The target is the Tir chaperone protein (CesT) from Desulfovibrio, possibly a single domain of it: MVSLDDKVRALAVTAGWKTPRPEQDGSYSFQLEDGLDLKLFSPDGRGCFLLADLLALPEAGYERDSLLRKVAGQQAGICRERASVVAVERREDAVARGLDGDRLILQSRVSVDAPQQQFDAAVRDFLNDLAWWKKSLGDSPREELPPMFSMSGTFFGGVY

The starting design is a 68-residue minibinder: SEELVEIFEDFAERNGIDEDLKDLMRIALEVFLEKVEEDDIDEEDAEYYLENLMTRMLAFQRYLRRRQ

A model of the two together, with the target as the first chain:
Amino acid sequence: MVSLDDKVRALAVTAGWKTPRPEQDGSYSFQLEDGLDLKLFSPDGRGCFLLADLLALPEAGYERDSLLRKVAGQQAGICRERASVVAVERREDAVARGLDGDRLILQSRVSVDAPQQQFDAAVRDFLNDLAWWKKSLGDSPREELPPMFSMSGTFFGGVY
Amino acid sequence: SEELVEIFEDFAERNGIDEDLKDLMRIALEVFLEKVEEDDIDEEDAEYYLENLMTRMLAFQRYLRRRQ
């Protein structure tokens, strides 16, 4: 059985990164270029979560709804091809990580028991996805979805 | 598609999902409903991808709850 520590150490060597010491909670952090922080942790010892911050969620209102609609629409369009998923991290949990307010985060999962090449590839793919999301969300001011996905009408027609 | 709506509702009912995550999933459901209506993807694919997406989103929420 291979530990997360073994996987992270080998990853750091392959990537040319400084080998991190685990945090008190057993997680590992890499501070990468351009302010990208990658966190790895395995709460059950079997799956390794990959986690990265995307941006602060605006306060409730039109801006927040517009952002969530953009994210959900893009996620639905790419989920077949990408293992990572955007999620919401609540303020209580984000403050524990030193962040302010509700956050959009990117997360993925790879087995700790996966071969090292597969583990490393999952991390590489996650970082590529992270870069894609940051560009998509950071380079576009609040964009409206196509009219049929507007929060003003068709959204209320389906699920409640 | 009634099947897509049932998948979302059953998933949300079975799991303790916070409101922001549920909103994200709900919007994803609306996108998949439109794609099926427009014949952009077939219903069986949409069912698979919606459930898979929601499951991966929930896995992270479970991590957060275990840290508390």

The site on the target combines a helical stretch, from R64 to R80, with strands that carry F41, F49, L51, V85 to R90 and Q107. Loops contribute P43, D44 and R82 to S84. Nothing here is tested in an assay, and all structures and effects on binding are a model's predictions. Each variant is built on the best design so far, called the reference, and compared with it. Changes always refer to binder residues. The first reference is the starting design, which the model cannot place reliably on the target.

The first variant, E9L+M57Y, leaves predicted affinity about the same. It replaces an acid in helix 1 with leucine and a methionine in helix 3 with an aromatic ring. The binder's position remains uncertain, so there are no contacts to interpret, and neither change is kept.

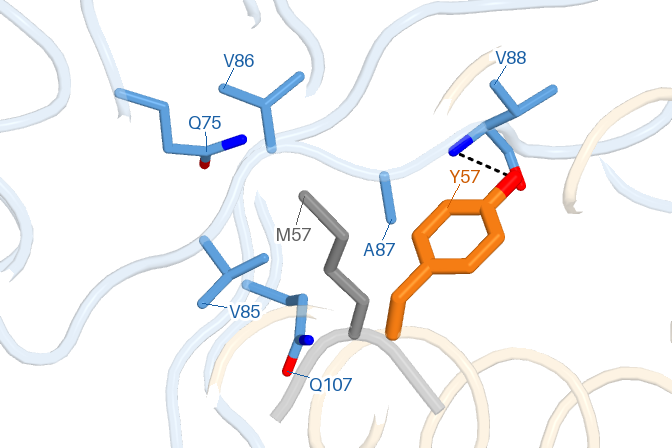
M57Y with target Q75, V85 to V88 and Q107; in close-ups the old side chain is gray, the new one orange and the target's residues blue. Throughout, dashed lines are the polar contacts of just the one model drawn; a bond that most other predictions lack is treated as absent in the text.

L29W+L64V is predicted to weaken binding. One leucine, in helix 2, gains bulk, while another, in helix 3, becomes shorter and branched near the backbone. Neither design docks convincingly, so contacts cannot explain the loss, and the starting design remains the reference.

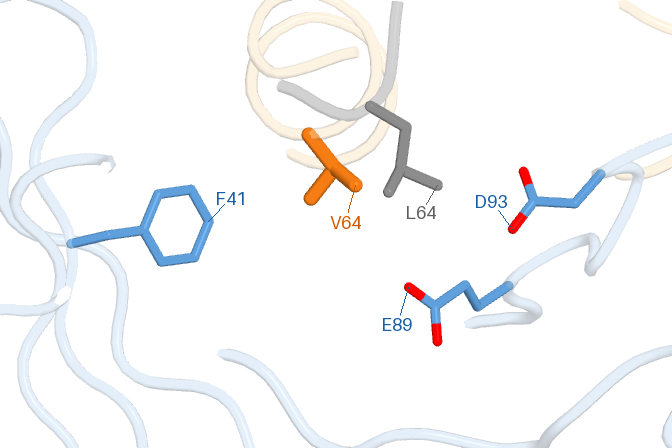
L64V with target F41, E89 and D93.

With I27A+F60R, predicted affinity is much higher. The binder now adopts a defined position. A27 in helix 2 rests against target L68, while R60 in helix 3 lies across target F49 and L51 and forms a salt bridge with target E89. Arginine suits such a spot because its hydrocarbon stem can cover nonpolar groups while its charged tip reaches an acid. The small alanine may let helix 2 approach more closely. The two contributions cannot be separated, and both changes enter the new reference.

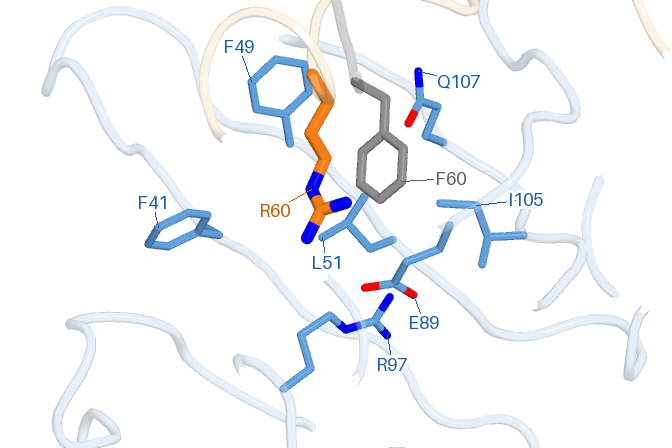
F60R with target F41, F49, L51, E89 and Q107.

Y49D is predicted to strengthen binding. The tyrosine in helix 3 lies against target C79 and R80, and the aspartate keeps those contacts while adding a salt bridge to R80. Binder D45 now pairs with the same arginine, and binder D23 gains contact with target R64. The likely benefit is an acidic patch facing a positive charge. This variant becomes the reference.

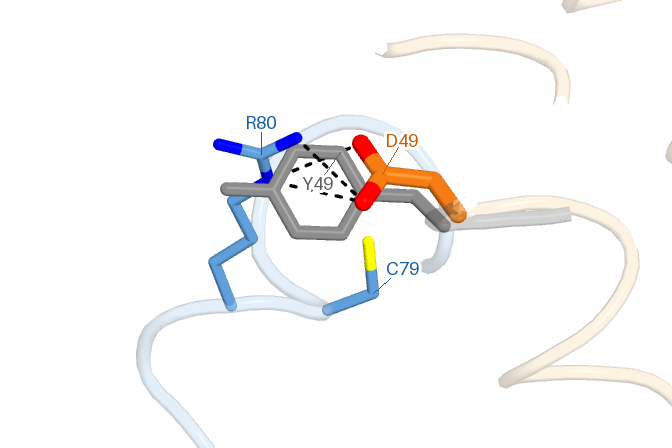
Y49D with target C79 and R80.

D23I gives much lower predicted affinity. In helix 2, D23 forms a salt bridge with target R64. Isoleucine cannot do so and instead meets target L68, which loses its contact with binder A27. The new nonpolar contact seems a poor exchange for the charge pair and the original packing, so D23 stays.

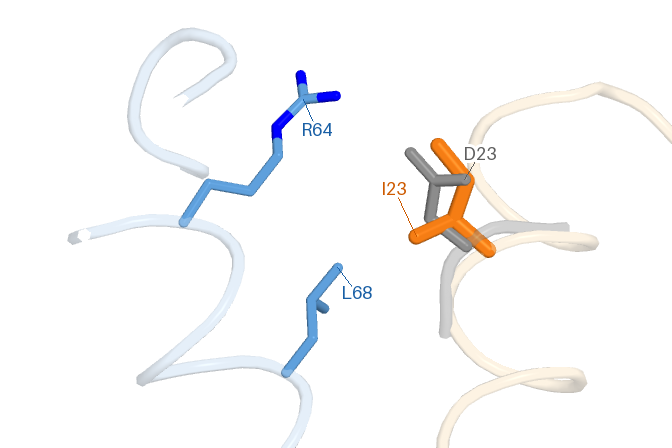
D23I with target R64 and L68.

For D18N, predicted affinity is essentially unchanged. This loop aspartate forms a salt bridge with target R90, and the neutral asparagine stays in contact without it. The pair appears to contribute little, as is common where water competes for both charges. The reference is retained.

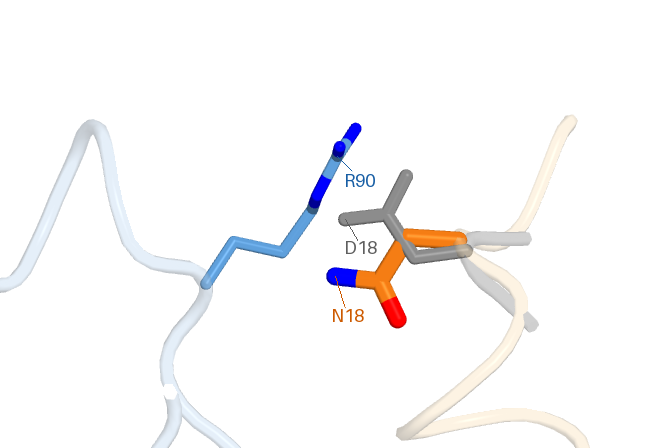
D18N with target R90.

A27W+R56Y is predicted to weaken binding greatly. In the reference, A27 sits against target L68. R56, in helix 3, hydrogen-bonds to the backbone of target C79, R82, A83 and S84, lies against V85 and makes a backbone hydrogen bond with Q107. The variant can no longer be placed with confidence. Tyrosine cannot reproduce arginine's fan of hydrogen-bond donors, and tryptophan may crowd L68. Either could be responsible, and both are discarded.

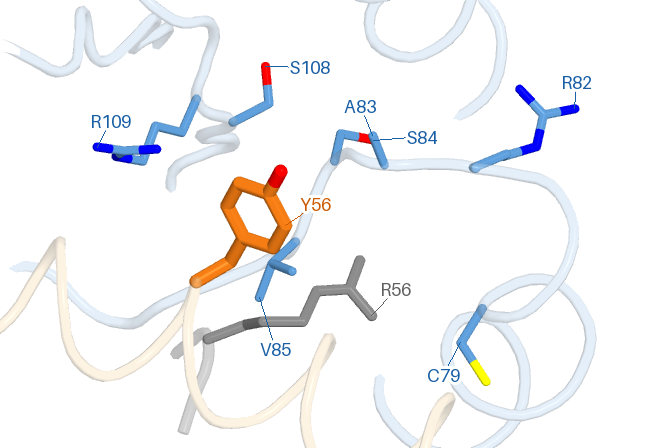
R56Y with target C79 and R82 to V85.

D18G+A28Q has little effect on predicted binding. Glycine gives up the loop's contact with target R90. In helix 2, where A28 only grazes target A72, glutamine hydrogen-bonds to that residue's backbone and to target Q75. Elsewhere, binder D20 reaches target R90 and binder K35 settles against target A76, but some contacts are lost, including the bond from binder R56 to target C79. Gains and losses may cancel, and the variant is not adopted.

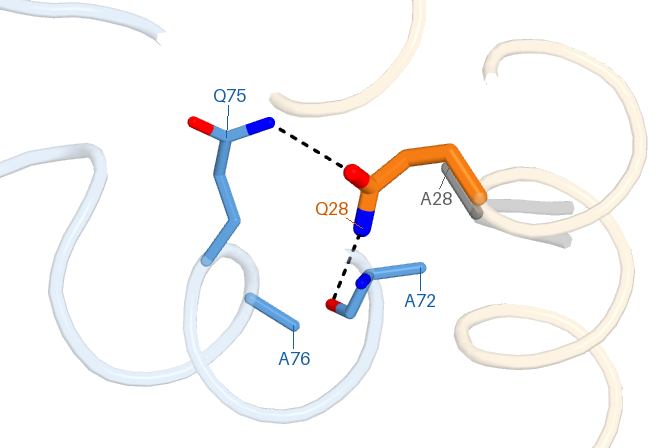
A28Q with target A72, Q75 and A76.

Predicted affinity is much lower with F32P. The phenylalanine in helix 2 covers target A76, and with proline the model finds no dependable binding position. Proline removes the aromatic surface and lacks the backbone NH that a helix needs, so the damage may involve the fold as well as the contact. F32 is retained.

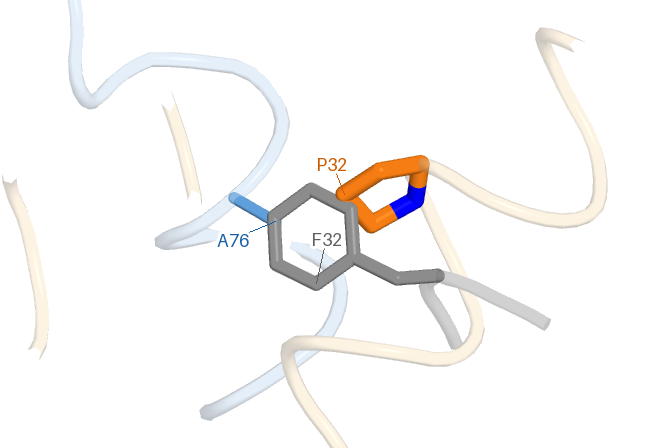
F32P with target A76.

D18W leaves predicted affinity about where it is. Tryptophan rests against target R90 in place of the salt bridge. Acid, amide and large ring all perform alike here, which suggests that this loop position has little influence. The reference stands.

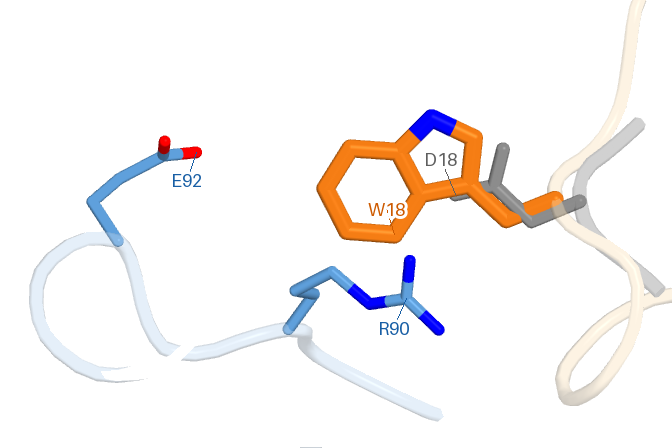
D18W with target R90 and E92.

The variant L64P+R67Y is also predicted to bind about as well as the reference. Near the end of helix 3, binder L64 brushes target F41 and P43, and R67 brushes target D44. Proline makes no lasting contact, but tyrosine lies against F41 and P43, and binder R60 gains a hydrogen bond to target Q107. The ring may compensate for the leucine, and a proline so near the chain's end may disturb little. Neither change is carried forward.

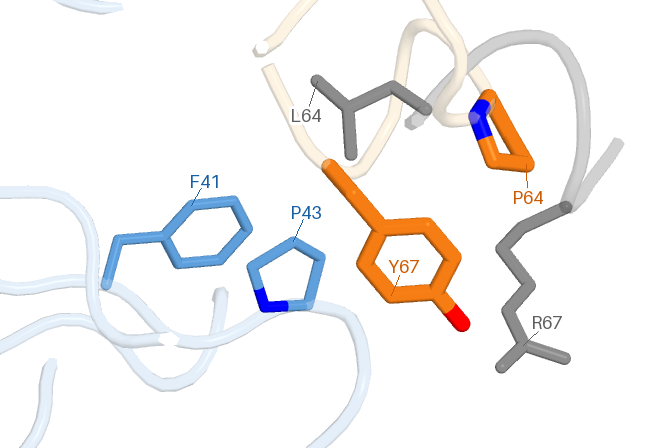
L64P+R67Y with target F41 and P43, the old binder laid onto the new pose.

R56D is predicted to weaken binding severely. The arginine's hydrogen bonds to the target backbone around C79 to S84 give way to a complex of uncertain geometry. Backbone carbonyl oxygens need donors, and aspartate is short, negative and unable to donate. This single change shows that the design depends on R56, which could also account for the result of A27W+R56Y. The arginine stays.

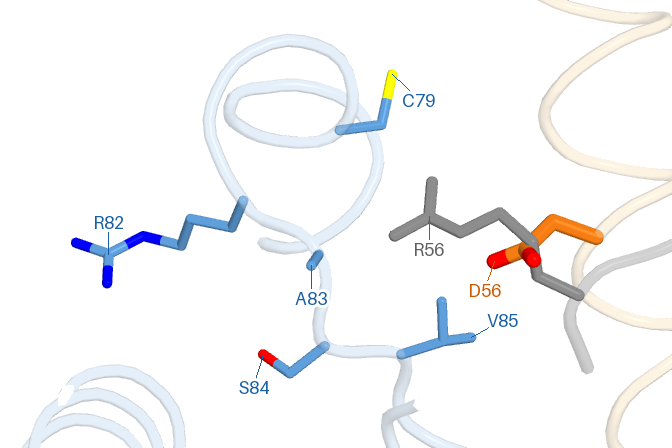
R56D with target C79 and R82 to V85.

With A28T, predicted affinity holds roughly steady. Threonine, like alanine, only skims target A72. Binder D20 loses its contact with target L57 and its salt bridge to target R64, and binder D23 lies less closely against R64, all without evident cost. Position 28 seems to have spare room, and the reference keeps its alanine.

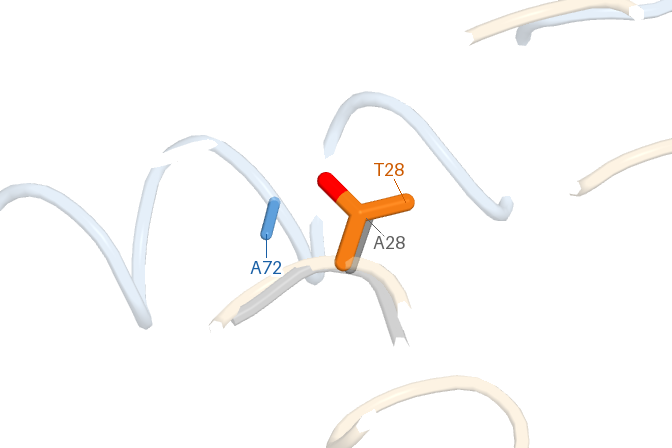
A28T with target A72.

D18W+R60W makes no appreciable difference to predicted affinity. W18 touches target E89 and R90. W60 keeps the arginine's contacts with target F49 and L51, extends to F41 and I105, and makes a backbone hydrogen bond with Q107. Meanwhile, binder Y63 shifts from target D44 toward F41, and binder L24 loses target V88. Since D18W alone is neutral, position 60 apparently tolerates a large ring, and covering the nonpolar patch may matter more than charge. The reference is unchanged.

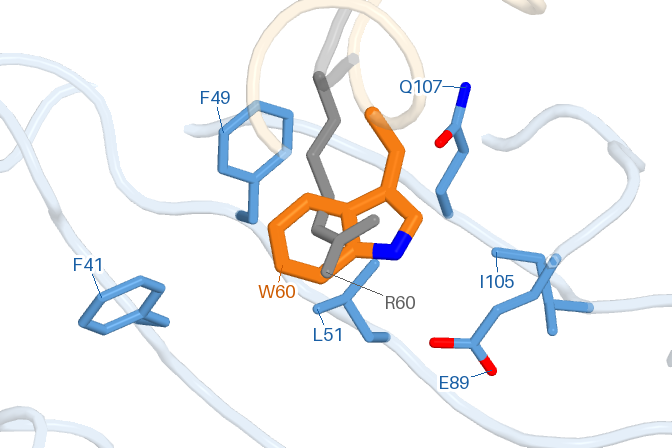
R60W with target F41, F49, L51, E89, I105 and Q107.

For K35H, predicted affinity is far lower. K35 in helix 2 has only a glancing contact with target A76, yet the histidine variant has no well-defined place on the target. So light a contact does not explain the loss. Lysine may help through its charge or by supporting the helix, and it is kept.

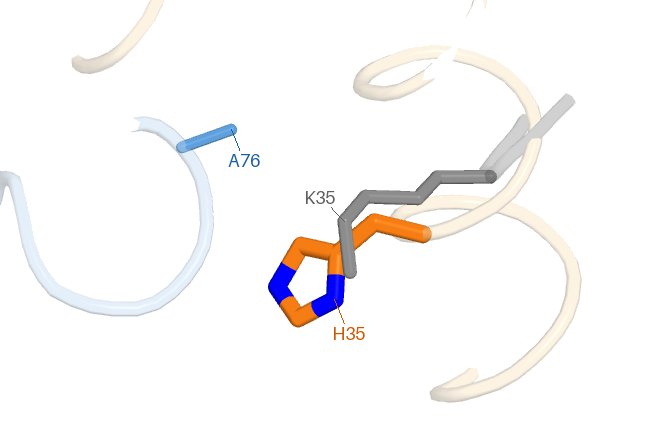
K35H with target A76.

L24G+A27N is predicted to weaken binding sharply. L24 in helix 2 nestles among target L68, V71, A87 and V88, bridging helix and strand, while A27 adjoins L68. After the changes, the docking becomes unreliable. Glycine would empty that hydrophobic space and loosen the helix, and asparagine would put a polar group against leucine. The blame cannot be divided, and both changes are dropped.

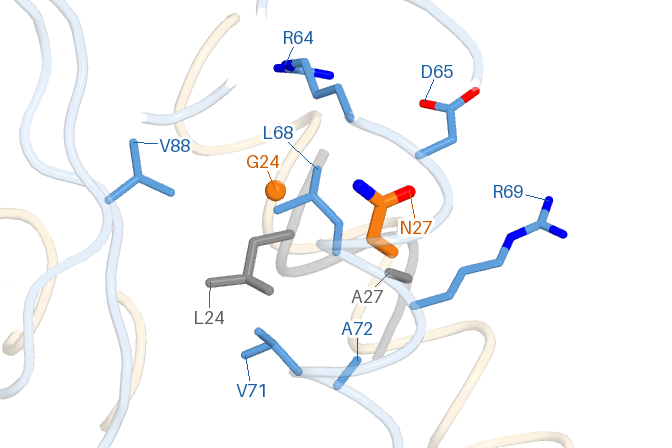
L24G+A27N with target R64, L68, V71, A72 and V88, the variant laid onto the earlier design's pose.

Y63T has no clear effect on predicted binding. Y63 in helix 3 lies against target P43 and D44 and hydrogen-bonds to the backbone of D44. Threonine loses the bond but keeps both neighbours and adds target F49. A small branched residue seems sufficient here, though the reference keeps its tyrosine.

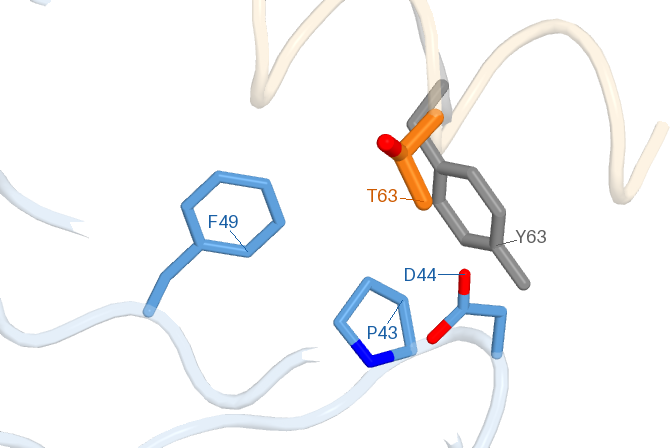
Y63T with target P43, D44 and F49.

Y63D makes predicted affinity much lower. Aspartate touches target F49 but loses P43 and D44, and binder M57 loses its backbone hydrogen bond with target Q107. Because the similarly sized threonine is tolerated, charge is the likely cause: the acid would be repelled by target D44 and poorly solvated beside F49. The change is rejected.

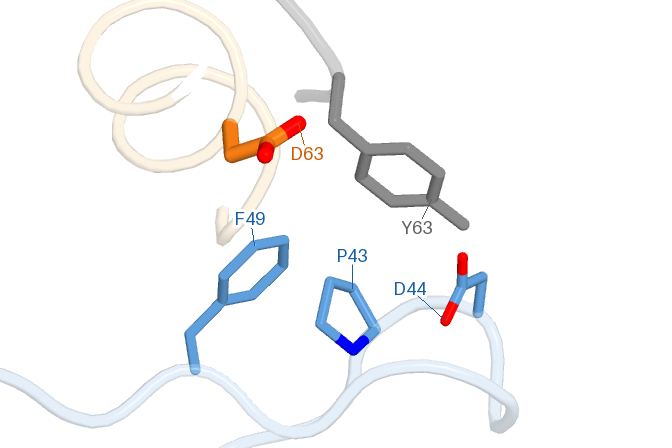
Y63D with target P43, D44 and F49.

D20G+Y63V is predicted to strengthen binding. D20 in helix 2 touches target L57 and pairs with target R64, but also sits near the like charge of target D102. Glycine removes both charge interactions and only brushes R64, V88 and D102. V63 gives up the tyrosine's hydrogen bond and fits against target P43, D44 and F49. In addition, binder L24 reaches target V86, binder L64 settles on target F41 and binder R67 hydrogen-bonds to the backbone of target P43, while binder D23 lies less closely against target R64. Relief of repulsion and better nonpolar packing are both plausible causes, but neither change is tested alone. Both are kept.

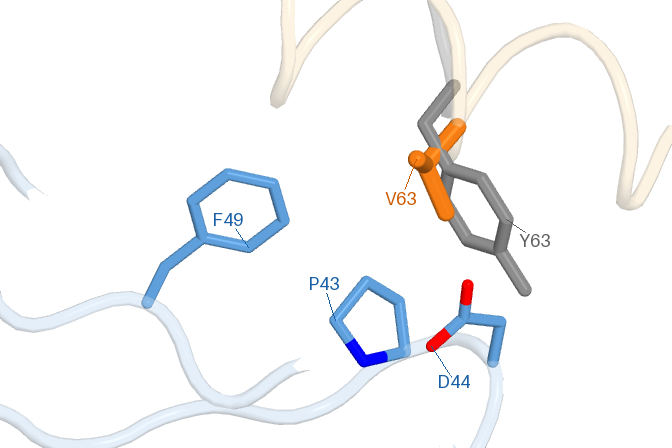
Y63V with target P43, D44 and F49.

The best design overall carries D20G+I27A+Y49D+F60R+Y63V. It has a confidently modelled interface and much higher predicted affinity than the starting design: SEELVEIFEDFAERNGIDEGLKDLMRAALEVFLEKVEEDDIDEEDAEYDLENLMTRMLARQRVLRRRQ

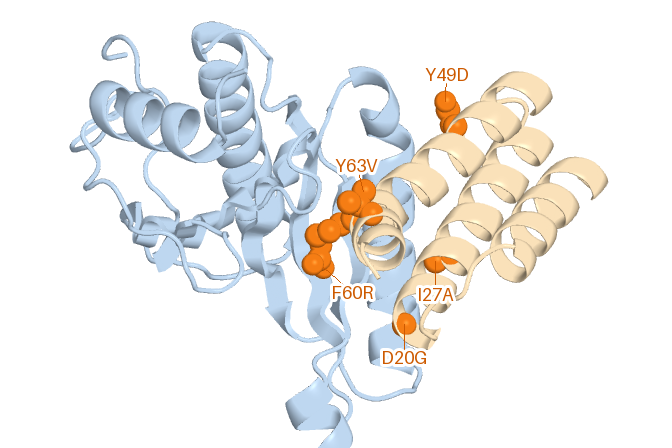
The whole final complex, with the target pale blue, the binder pale orange and the side chains that differ from the start as orange spheres.

For this target, the predictions favor a hydrophobic centre supported by well-placed polar groups. In binder helix 2, L21 and L24 cover the target strand around A87 and V88, with L24 also reaching L68 and V71. A small A27 faces target L68, and V31 and F32 follow the target helix from A72 to A76. In binder helix 3, L53 meets target Q75 and C79, and M57 meets target V85 and A87. Position 60 suits a long or large side chain over target F49 and L51, and position 63 an uncharged one beside target P43 and D44.

The favored polar groups are an arginine at binder position 56, donating to the target backbone around C79 to S84, an acid at 23 for target R64, and acids at 45 and 49 for target R80. Binder positions 18 and 28 are permissive. The predictions argue against acids at 56 or 63, isoleucine at 23, proline at 32 and histidine at 35. Less certainly, since these changes come in pairs, they also discourage removing the side chain at 24, placing a bulky or polar one at 27, and keeping an acid at 20 near target D102.